# An antibody Fv against a GCN5-related N-acetyltransferase

The starting design is an antibody Fv that sits across a strand and loop near the N-terminus of a GCN5-related N-acetyltransferase from Eubacteriales, reaching onto nearby helices. All structures and outcomes here come from computer prediction, with nothing measured at the bench.

Target: MGTITYGRTLTVADYNRLRRAVGWDKIRKRQAQAGLAHSALVVAARDAEQTVGMARLVTDYGYVAYIADVVVSPEYQGRGIAKAMLGMILQHIKDQLEDGEQVMVFLLAAKGREAFYRPFGFLDRPNDTYGAGMSMWLKK

Starting design: VH: QVQLQESGAGLVKPSETLSLTCGVAGGSKGGYAISWIRQPPGKGLEWIGEIRTSGGRLYNPSLKSRVTISVDTSKSQFSLKLSSVTAADTAVYYCARSDLPRVQKFYFQYWGQGTLVTVSS VL: DIQMTQSPSILSASVGDRVTITCRASISIGSYLAWYQQKPGKAPTLVIYDASTLHSGVPSRFSGTESGTEFTLTISSLQPDDFATYYCQQVDSFTLTFGQGTKLEIK

Backbone model:
Amino acid sequence: MGTITYGRTLTVADYNRLRRAVGWDKIRKRQAQAGLAHSALVVAARDAEQTVGMARLVTDYGYVAYIADVVVSPEYQGRGIAKAMLGMILQHIKDQLEDGEQVMVFLLAAKGREAFYRPFGFLDRPNDTYGAGMSMWLKK
Amino acid sequence: QVQLQESGAGLVKPSETLSLTCGVAGGSKGGYAISWIRQPPGKGLEWIGEIRTSGGRLYNPSLKSRVTISVDTSKSQFSLKLSSVTAADTAVYYCARSDLPRVQKFYFQYWGQGTLVTVSS
Amino acid sequence: DIQMTQSPSILSASVGDRVTITCRASISIGSYLAWYQQKPGKAPTLVIYDASTLHSGVPSRFSGTESGTEFTLTISSLQPDDFATYYCQQVDSFTLTFGQGTKLEIK
Repeated sequence: MGTITYGRTLTVADYNRLRRAVGWDKIRKRQAQAGLAHSALVVAARDAEQTVGMARLVTDYGYVAYIADVVVSPEYQGRGIAKAMLGMILQHIKDQLEDGEQVMVFLLAAKGREAFYRPFGFLDRPNDTYGAGMSMWLKK
Repeated sequence: QVQLQESGAGLVKPSETLSLTCGVAGGSKGGYAISWIRQPPGKGLEWIGEIRTSGGRLYNPSLKSRVTISVDTSKSQFSLKLSSVTAADTAVYYCARSDLPRVQKFYFQYWGQGTLVTVSS
Repeated sequence: DIQMTQSPSILSASVGDRVTITCRASISIGSYLAWYQQKPGKAPTLVIYDASTLHSGVPSRFSGTESGTEFTLTISSLQPDDFATYYCQQVDSFTLTFGQGTKLEIK
């Protein structure tokens, strides 16, 4: 079993290949390029030359941070890769903070993957304090 | 047209803090990163860390406990502080710029001229 | 922890020679490698990025190639201006690392 390594570069080709591998739609090249270029952090998991996982952080380094595109290739799931990538992103966020500061970190879990995120401290919405998360696909 | 200028004290006493500033002039005002890189006399290059214009920072793990990199974007000024210095921290210190908008690849297209910092007891 | 190992450490050559400098990455880094030239007393300057793409203004006698984890910088006909130390750099990991350098001495 090969050693998984982690880096911060990710091609549009690998980004879309990984999305398709888990049944998600490809993102148009222009939008994928923009998203990857403007992400605060991109984490790619590699088995030798093959990219087998990814995750990315969207933040302005204020008090809100969004984690997107957490994907591990099906053949590589169950090996702790997504946990490692999420841990790297959370540590990066923490490293940016001064004493006493806090950041609201949020994500949209894939259906059926919610239990993976709870041990990190993510809370489901709605709950006793907060209403539902809300999203939409806006089309031109 | 991008110009980088390092400035700061060239002599620092052991156990004190090395403090440098990089001024950035010209070039796109869009997002970029400034890295600090050092080179001990007669030796190779060591990446210290980076900061984006947005404030995001990454540090070399070997120096992380002693390094602070910061930015004042209104002045296009970037600062390096390295605490608890020893003779091993004597080096030429460079700032270098990576333009980020195309890809998350940190090639250094622009470098300052470097400034020697000597740590002398 | 990507280690970049350059060889040779010192290379002596004559004007007009074809010279090759090698850089090996400790793990796969794709094409995410740059080459820099540094003349004595000066800052490094970018020569090649993405393993094989010449930076703007770099003479065409410079070229870069890759095979697996091994990367080469080639100068097809050495000129007096090419005397310098050359560094490779990987840009794939969170910690950016340079090779230890190759000093090119012109005889």

Numbering is sequential along each chain. Binder residues are marked HC (heavy chain) or LC (light chain), and unmarked residues are the target's.

CDR-L3 lies along the target from Tyr6 to Thr9, while CDR-L1 meets Thr5, Thr9, Ala48 and Glu49. CDR-H2 and CDR-H3 hydrogen-bond to the backbone between Leu36 and Ala40, and CDR-H2 also reaches Tyr61, His92 and Gln96. Salt bridges join HC Glu50 to Arg8 and HC Lys64 to Asp95. Each design is built on the best so far, the incumbent, and compared with it.

## The heavy-chain loops and their neighbours

What follows from HC R57Q with HC Q104D, when the arginine hydrogen-bonds to Gln96 and the glutamine to the backbone of Leu36, Ala37 and Ser39?

The modelled interface deteriorates, and the start remains the incumbent. No reliable pose emerges. The shorter side chains may fall short of their partners, but neither edit can be singled out.

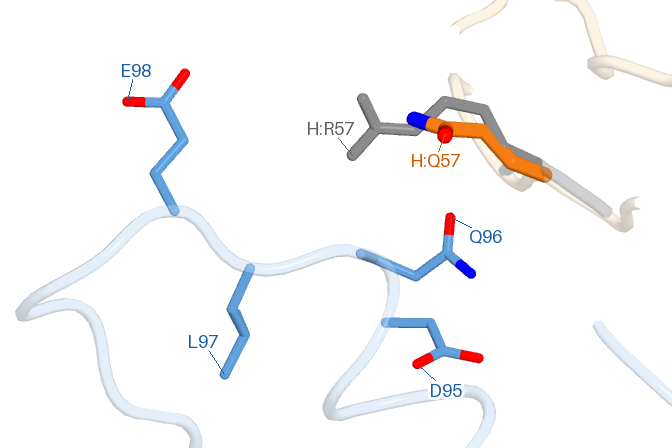
HC R57Q near Asp95 and Gln96, with the old side chain gray, the new one orange and target residues blue. The close-ups each come from a single predicted structure, whose polar contacts are dashed; the text counts only contacts that most of the models share.

HC Arg52 bonds to the backbone of Ser39 and Ala40, and LC Tyr32 rests on Thr9. How do HC R52H and LC Y32F fare?

The modelled interaction is essentially unchanged, and neither edit is kept. HC His52 finds no lasting contact, while LC Phe32 still rests on Thr9. The arginine's bonds and the tyrosine's hydroxyl both appear dispensable.

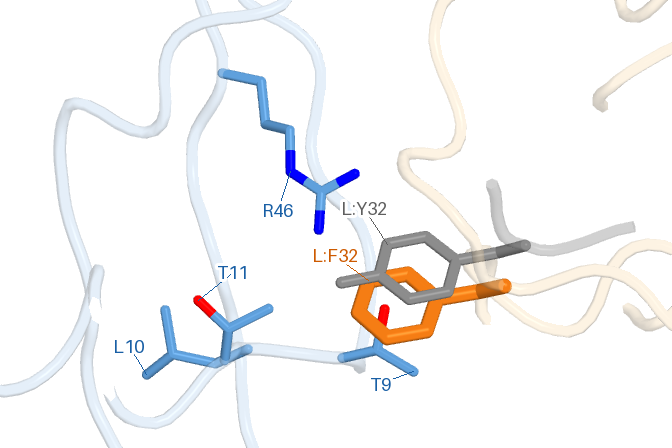
LC Y32F beside Thr9, Leu10, Thr11 and Arg46.

What about HC G55N, at a glycine that grazes Gln96, together with HC F106H, at a ring lying against Arg8?

The modelled interface holds level, so the incumbent stays. HC Asn55 only brushes Tyr61 and Gln96. HC His106 still lies against Arg8, suggesting that another flat ring can serve, although LC Phe94 loses its backbone bond to that arginine.

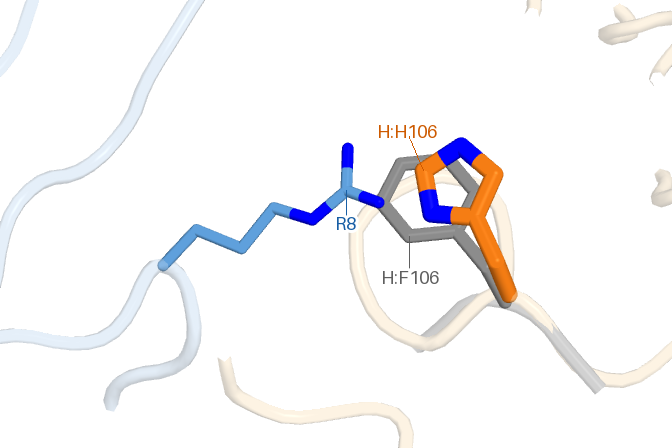
HC F106H next to Arg8.

## CDR-L3 and the Arg8 loop

LC Ser93 and LC Phe94 both bond to Arg8 through their backbones, and the phenylalanine also contacts Tyr6, Gly7, Leu41 and Val43. What do LC S93L and LC F94R do?

The modelled interaction gets much weaker, and the pair is dropped. With no dependable pose, the cause is uncertain, but a charge would plausibly suit the largely nonpolar patch under that ring poorly.

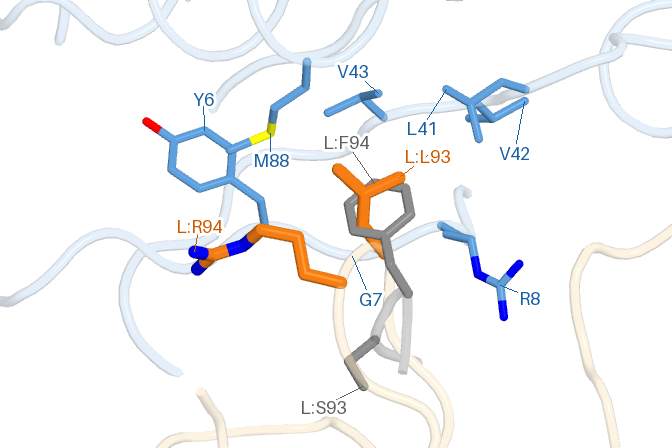
LC S93L and LC F94R with Tyr6, Gly7, Arg8, Leu41 and Val43.

LC Asp92 makes a salt bridge with Arg46, a hydrogen bond to Thr9 and a backbone-to-backbone bond with Arg8. How does LC D92V compare?

The modelled interface improves, making this the incumbent. Of those bonds, LC Val92 retains only the backbone one, and HC Arg52 stops leaning on Ala40. Aspartate's polar contacts may not repay the cost of shedding its water, while beta-branched valine may favor an extended backbone for pairing with Arg8.

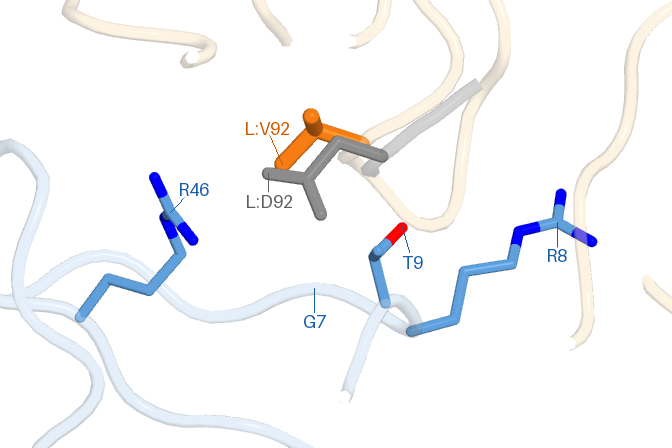
LC D92V among Gly7, Arg8, Thr9 and Arg46.

## Around the target's helices, Arg8 and Arg46

Where do HC L58R and HC Q104M lead, given that the leucine leans on His92 and the glutamine bonds to the backbone of Leu36, Ala37 and Ser39?

They lead to a far weaker modelled interaction and are discarded. The pose is unresolved. Methionine lacks the amide for those bonds, and arginine brings charge to a packing site, so either could be responsible.

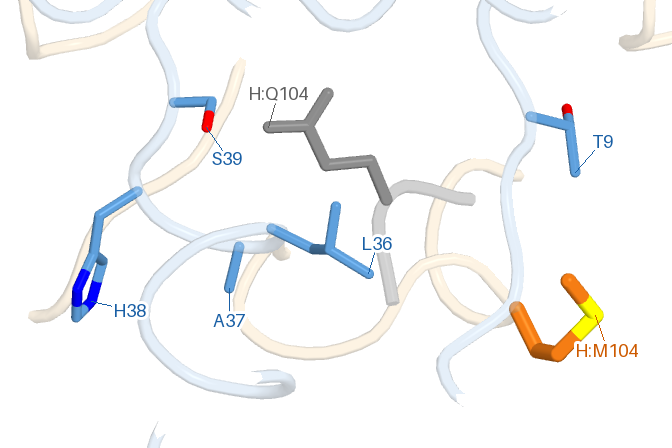
HC Q104M laid onto the earlier design's pose, near Leu36, Ala37 and Ser39.

HC E50Q neutralizes the salt-bridge partner of Arg8, and LC S93R replaces a serine whose backbone bonds to the same residue. What results?

The modelled interface deteriorates sharply, leaving the incumbent in place. No trustworthy pose is available, but both edits make the surroundings of Arg8 more positive, which probably disfavors it.

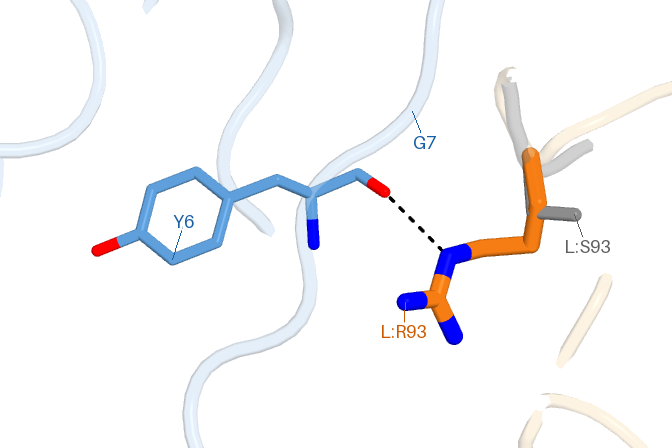
LC S93R beside Tyr6 and Gly7.

LC Gly30 skims Arg46 and Glu49, while the backbone of LC Val91 bonds to Thr9. What is the effect of LC G30S with LC V91I?

The modelled interaction gets stronger, and both edits join the incumbent. LC Ser30 hydrogen-bonds to Arg46, whereas LC Ile91 only grazes Arg8 and Thr9, and HC Leu58 leaves His92. A neutral partner for Arg46 could explain the gain, though the isoleucine may contribute.

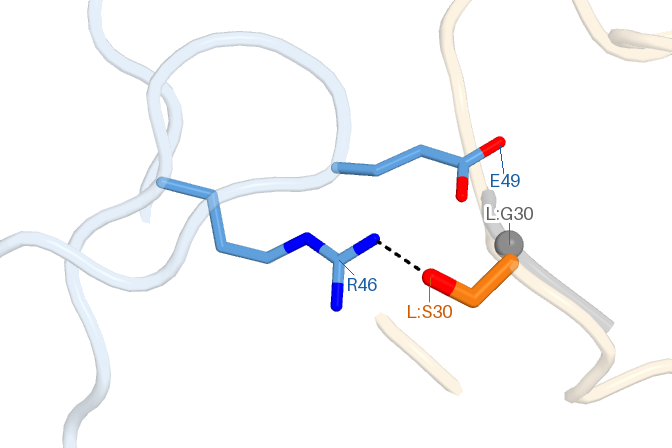
LC G30S near Arg46 and Glu49.

How does the incumbent respond to HC R57L and HC V103L, where the arginine bonds to and lies against Gln96 and the valine skims Leu10, Val12 and Ala37?

Its modelled interface deteriorates, so neither is adopted. HC Leu57 holds Gln96 only through its own backbone, and HC Leu103 meets Gln33. HC Arg52 and HC Gln104 lose their bonds to Ala40 and Ala37, respectively. Both designs replacing HC Arg57 lose ground, hinting that its side chain matters, although each carries another edit.

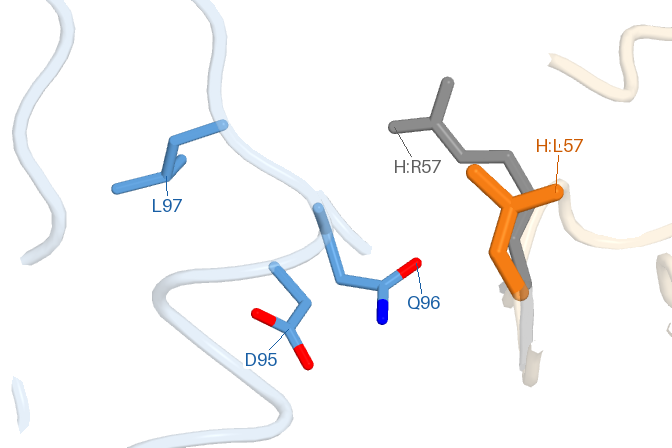
HC R57L alongside Asp95, Gln96 and Leu97.

## CDR-L3 and the target's strands

HC V103E alters that same loosely engaged valine, and LC F94L replaces the ring covering Tyr6, Gly7, Arg8, Leu41 and Val43. Which way does this design go?

The modelled interaction gets weaker, and the incumbent stands. HC Glu103 reaches Thr11 and the heavy chain gains some packing elsewhere, but LC Leu94 keeps only Arg8. Leucine is probably too small to span the strand patch.

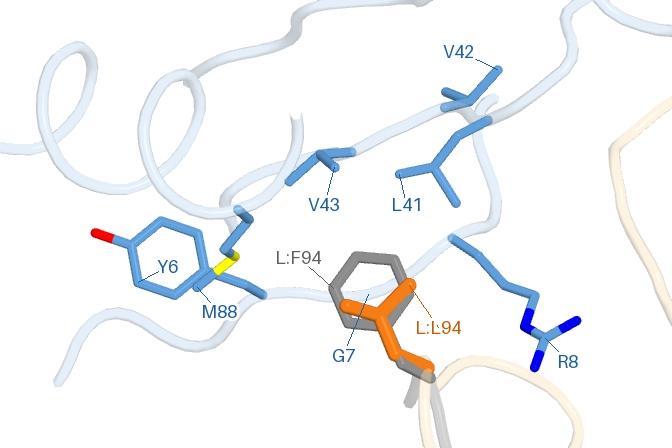
LC F94L with Tyr6, Gly7, Arg8, Leu41 and Val43.

HC Ala33 has no persistent target contact, and LC Val92 pairs backbones with Arg8. What happens with HC A33I and LC V92D?

A large deterioration of the modelled interface rules the pair out. LC Asp92 recovers its bonds to Thr9 and Arg46. HC Ile33 stays off the target, while HC Arg52 and HC Gln104 lose bonds to the target backbone. The earlier single edit implicates aspartate, and the bulkier isoleucine may also displace neighbouring loops.

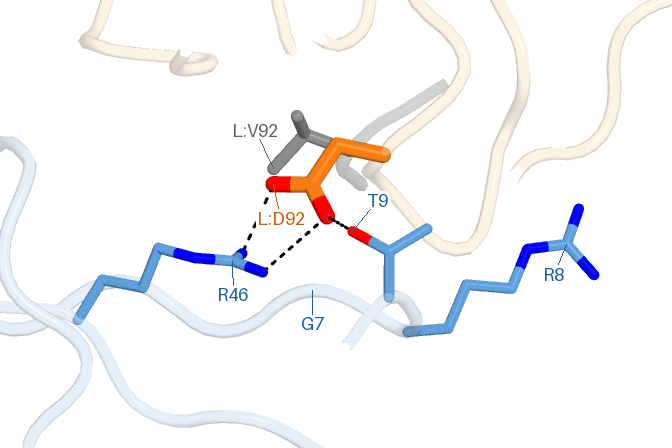
LC V92D among Gly7, Arg8, Thr9 and Arg46.

What if LC F94W enlarges the ring over Tyr6, Gly7, Leu41 and Val43, while LC L96F enlarges a side chain touching Arg8?

The modelled interaction gets far weaker, and both are left behind. LC Trp94 contacts Leu41, Val43 and Met88 but no longer packs along Tyr6 to Arg8. LC Phe96 still touches Arg8, while LC Ser93 loses its backbone bond there. Bulk from either edit may push the loop out of position.

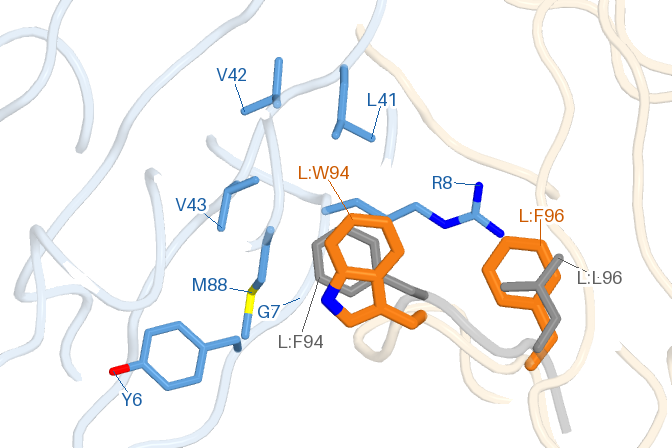
LC F94W and LC L96F with Arg8, Leu41, Val43 and Met88.

HC Gln104 bonds to the backbone of Leu36, Ala37 and Ser39, and LC Val92 to that of Arg8. How do HC Q104V and LC V92D turn out?

The modelled interface deteriorates markedly, and the incumbent is retained. HC Val104 merely rests on Ala37. LC Asp92 bonds to Thr9 and Arg46, but LC Ser30 loses Arg46 and LC Leu96 leaves Arg8. The missing amide and the returning charge may both carry a cost.

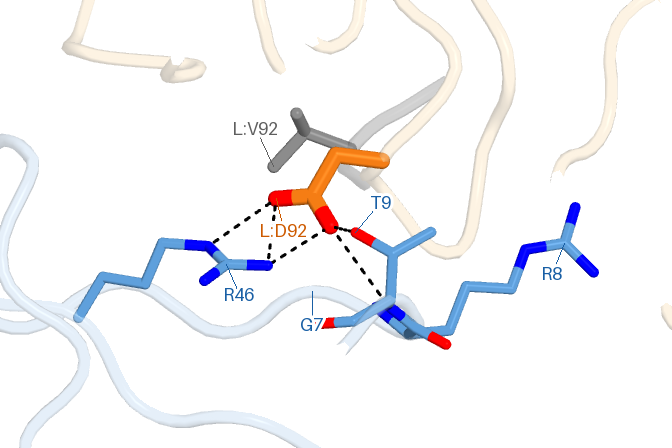
LC V92D beside Arg8, Thr9 and Arg46.

## The heavy chain near Tyr61 and Gln33

HC Arg52 bonds to the backbone of Ser39 and Ala40 and sits near Arg8, while HC Ser54 brushes Asp60 and Tyr61. What comes of HC R52S with HC S54V?

The modelled interface improves, and this design becomes the incumbent. HC Val54 settles against Tyr61, which HC Ser52 just grazes. HC Lys105 gains a bond to the Ala37 backbone as HC Gln104 releases Leu36 and Ala37. Nonpolar packing on the tyrosine may help. So may relief of repulsion with Arg8, though the earlier design with HC R52H shows no gain.

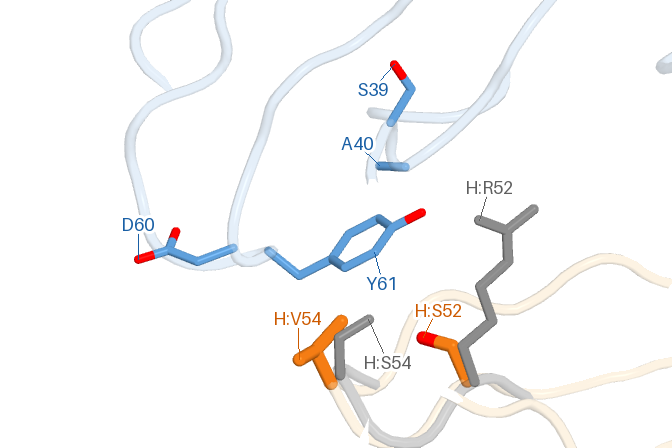
HC R52S and HC S54V near Ser39, Ala40, Asp60 and Tyr61.

HC Arg102 makes glancing contact with Gln33, as LC Ile91 does with Arg8 and Thr9. What do HC R102Y and LC I91V bring?

They bring a weaker modelled interaction and are not kept. HC Tyr102 has no stable target contact, and LC Val91 regains its backbone bond to Thr9. These contacts do not readily explain the decline.

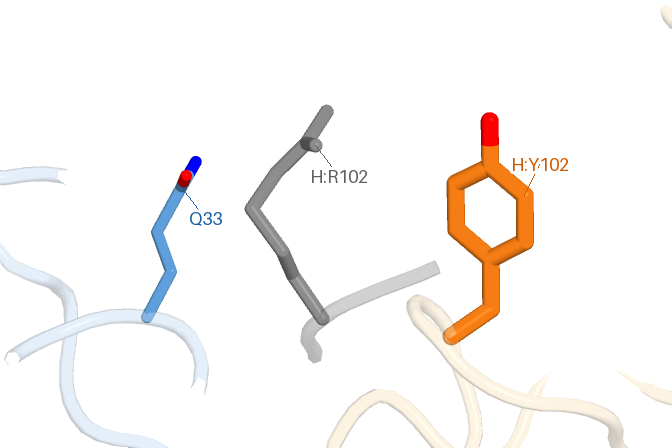
HC R102Y near Gln33.

## The interface as a whole

The best design combines HC R52S and HC S54V with LC G30S, LC V91I and LC D92V. Its pose is predicted with confidence, and its modelled interaction is far stronger than the start's.

Final design: VH: QVQLQESGAGLVKPSETLSLTCGVAGGSKGGYAISWIRQPPGKGLEWIGEISTVGGRLYNPSLKSRVTISVDTSKSQFSLKLSSVTAADTAVYYCARSDLPRVQKFYFQYWGQGTLVTVSS VL: DIQMTQSPSILSASVGDRVTITCRASISISSYLAWYQQKPGKAPTLVIYDASTLHSGVPSRFSGTESGTEFTLTISSLQPDDFATYYCQQIVSFTLTFGQGTKLEIK

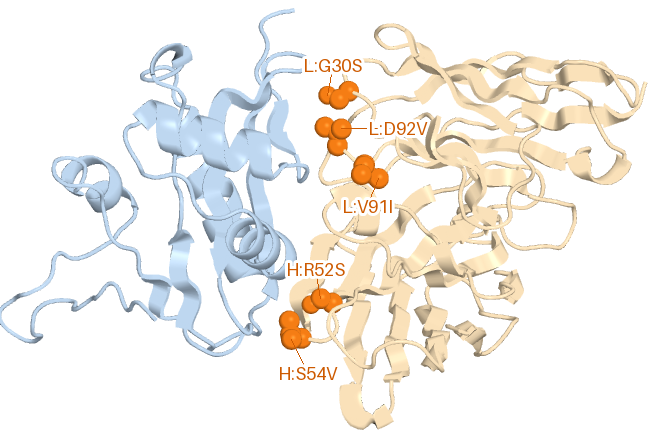
The final complex, with the target pale blue, the binder pale orange and side chains that differ from the start as orange spheres.

The predictions favor a binder that surrounds Arg8, with an acid at HC 50, a flat ring at HC 106, leucine at LC 96 and backbone bonds from LC 92 to 94. Phenylalanine at LC 94 appears the best fit for the adjoining strands. Near Arg46 they favor neutral residues: valine over aspartate at LC 92, the only preference tested alone, and serine at LC 30 paired with isoleucine at LC 91.

On the heavy chain, they favor a small residue at HC 52 together with a nonpolar one at HC 54 against Tyr61, while retaining HC Arg57 and HC Gln104. Judging from paired edits, the changes to avoid are added positive charge around Arg8, larger side chains at LC 94 and 96, and loss of the ring at LC 94.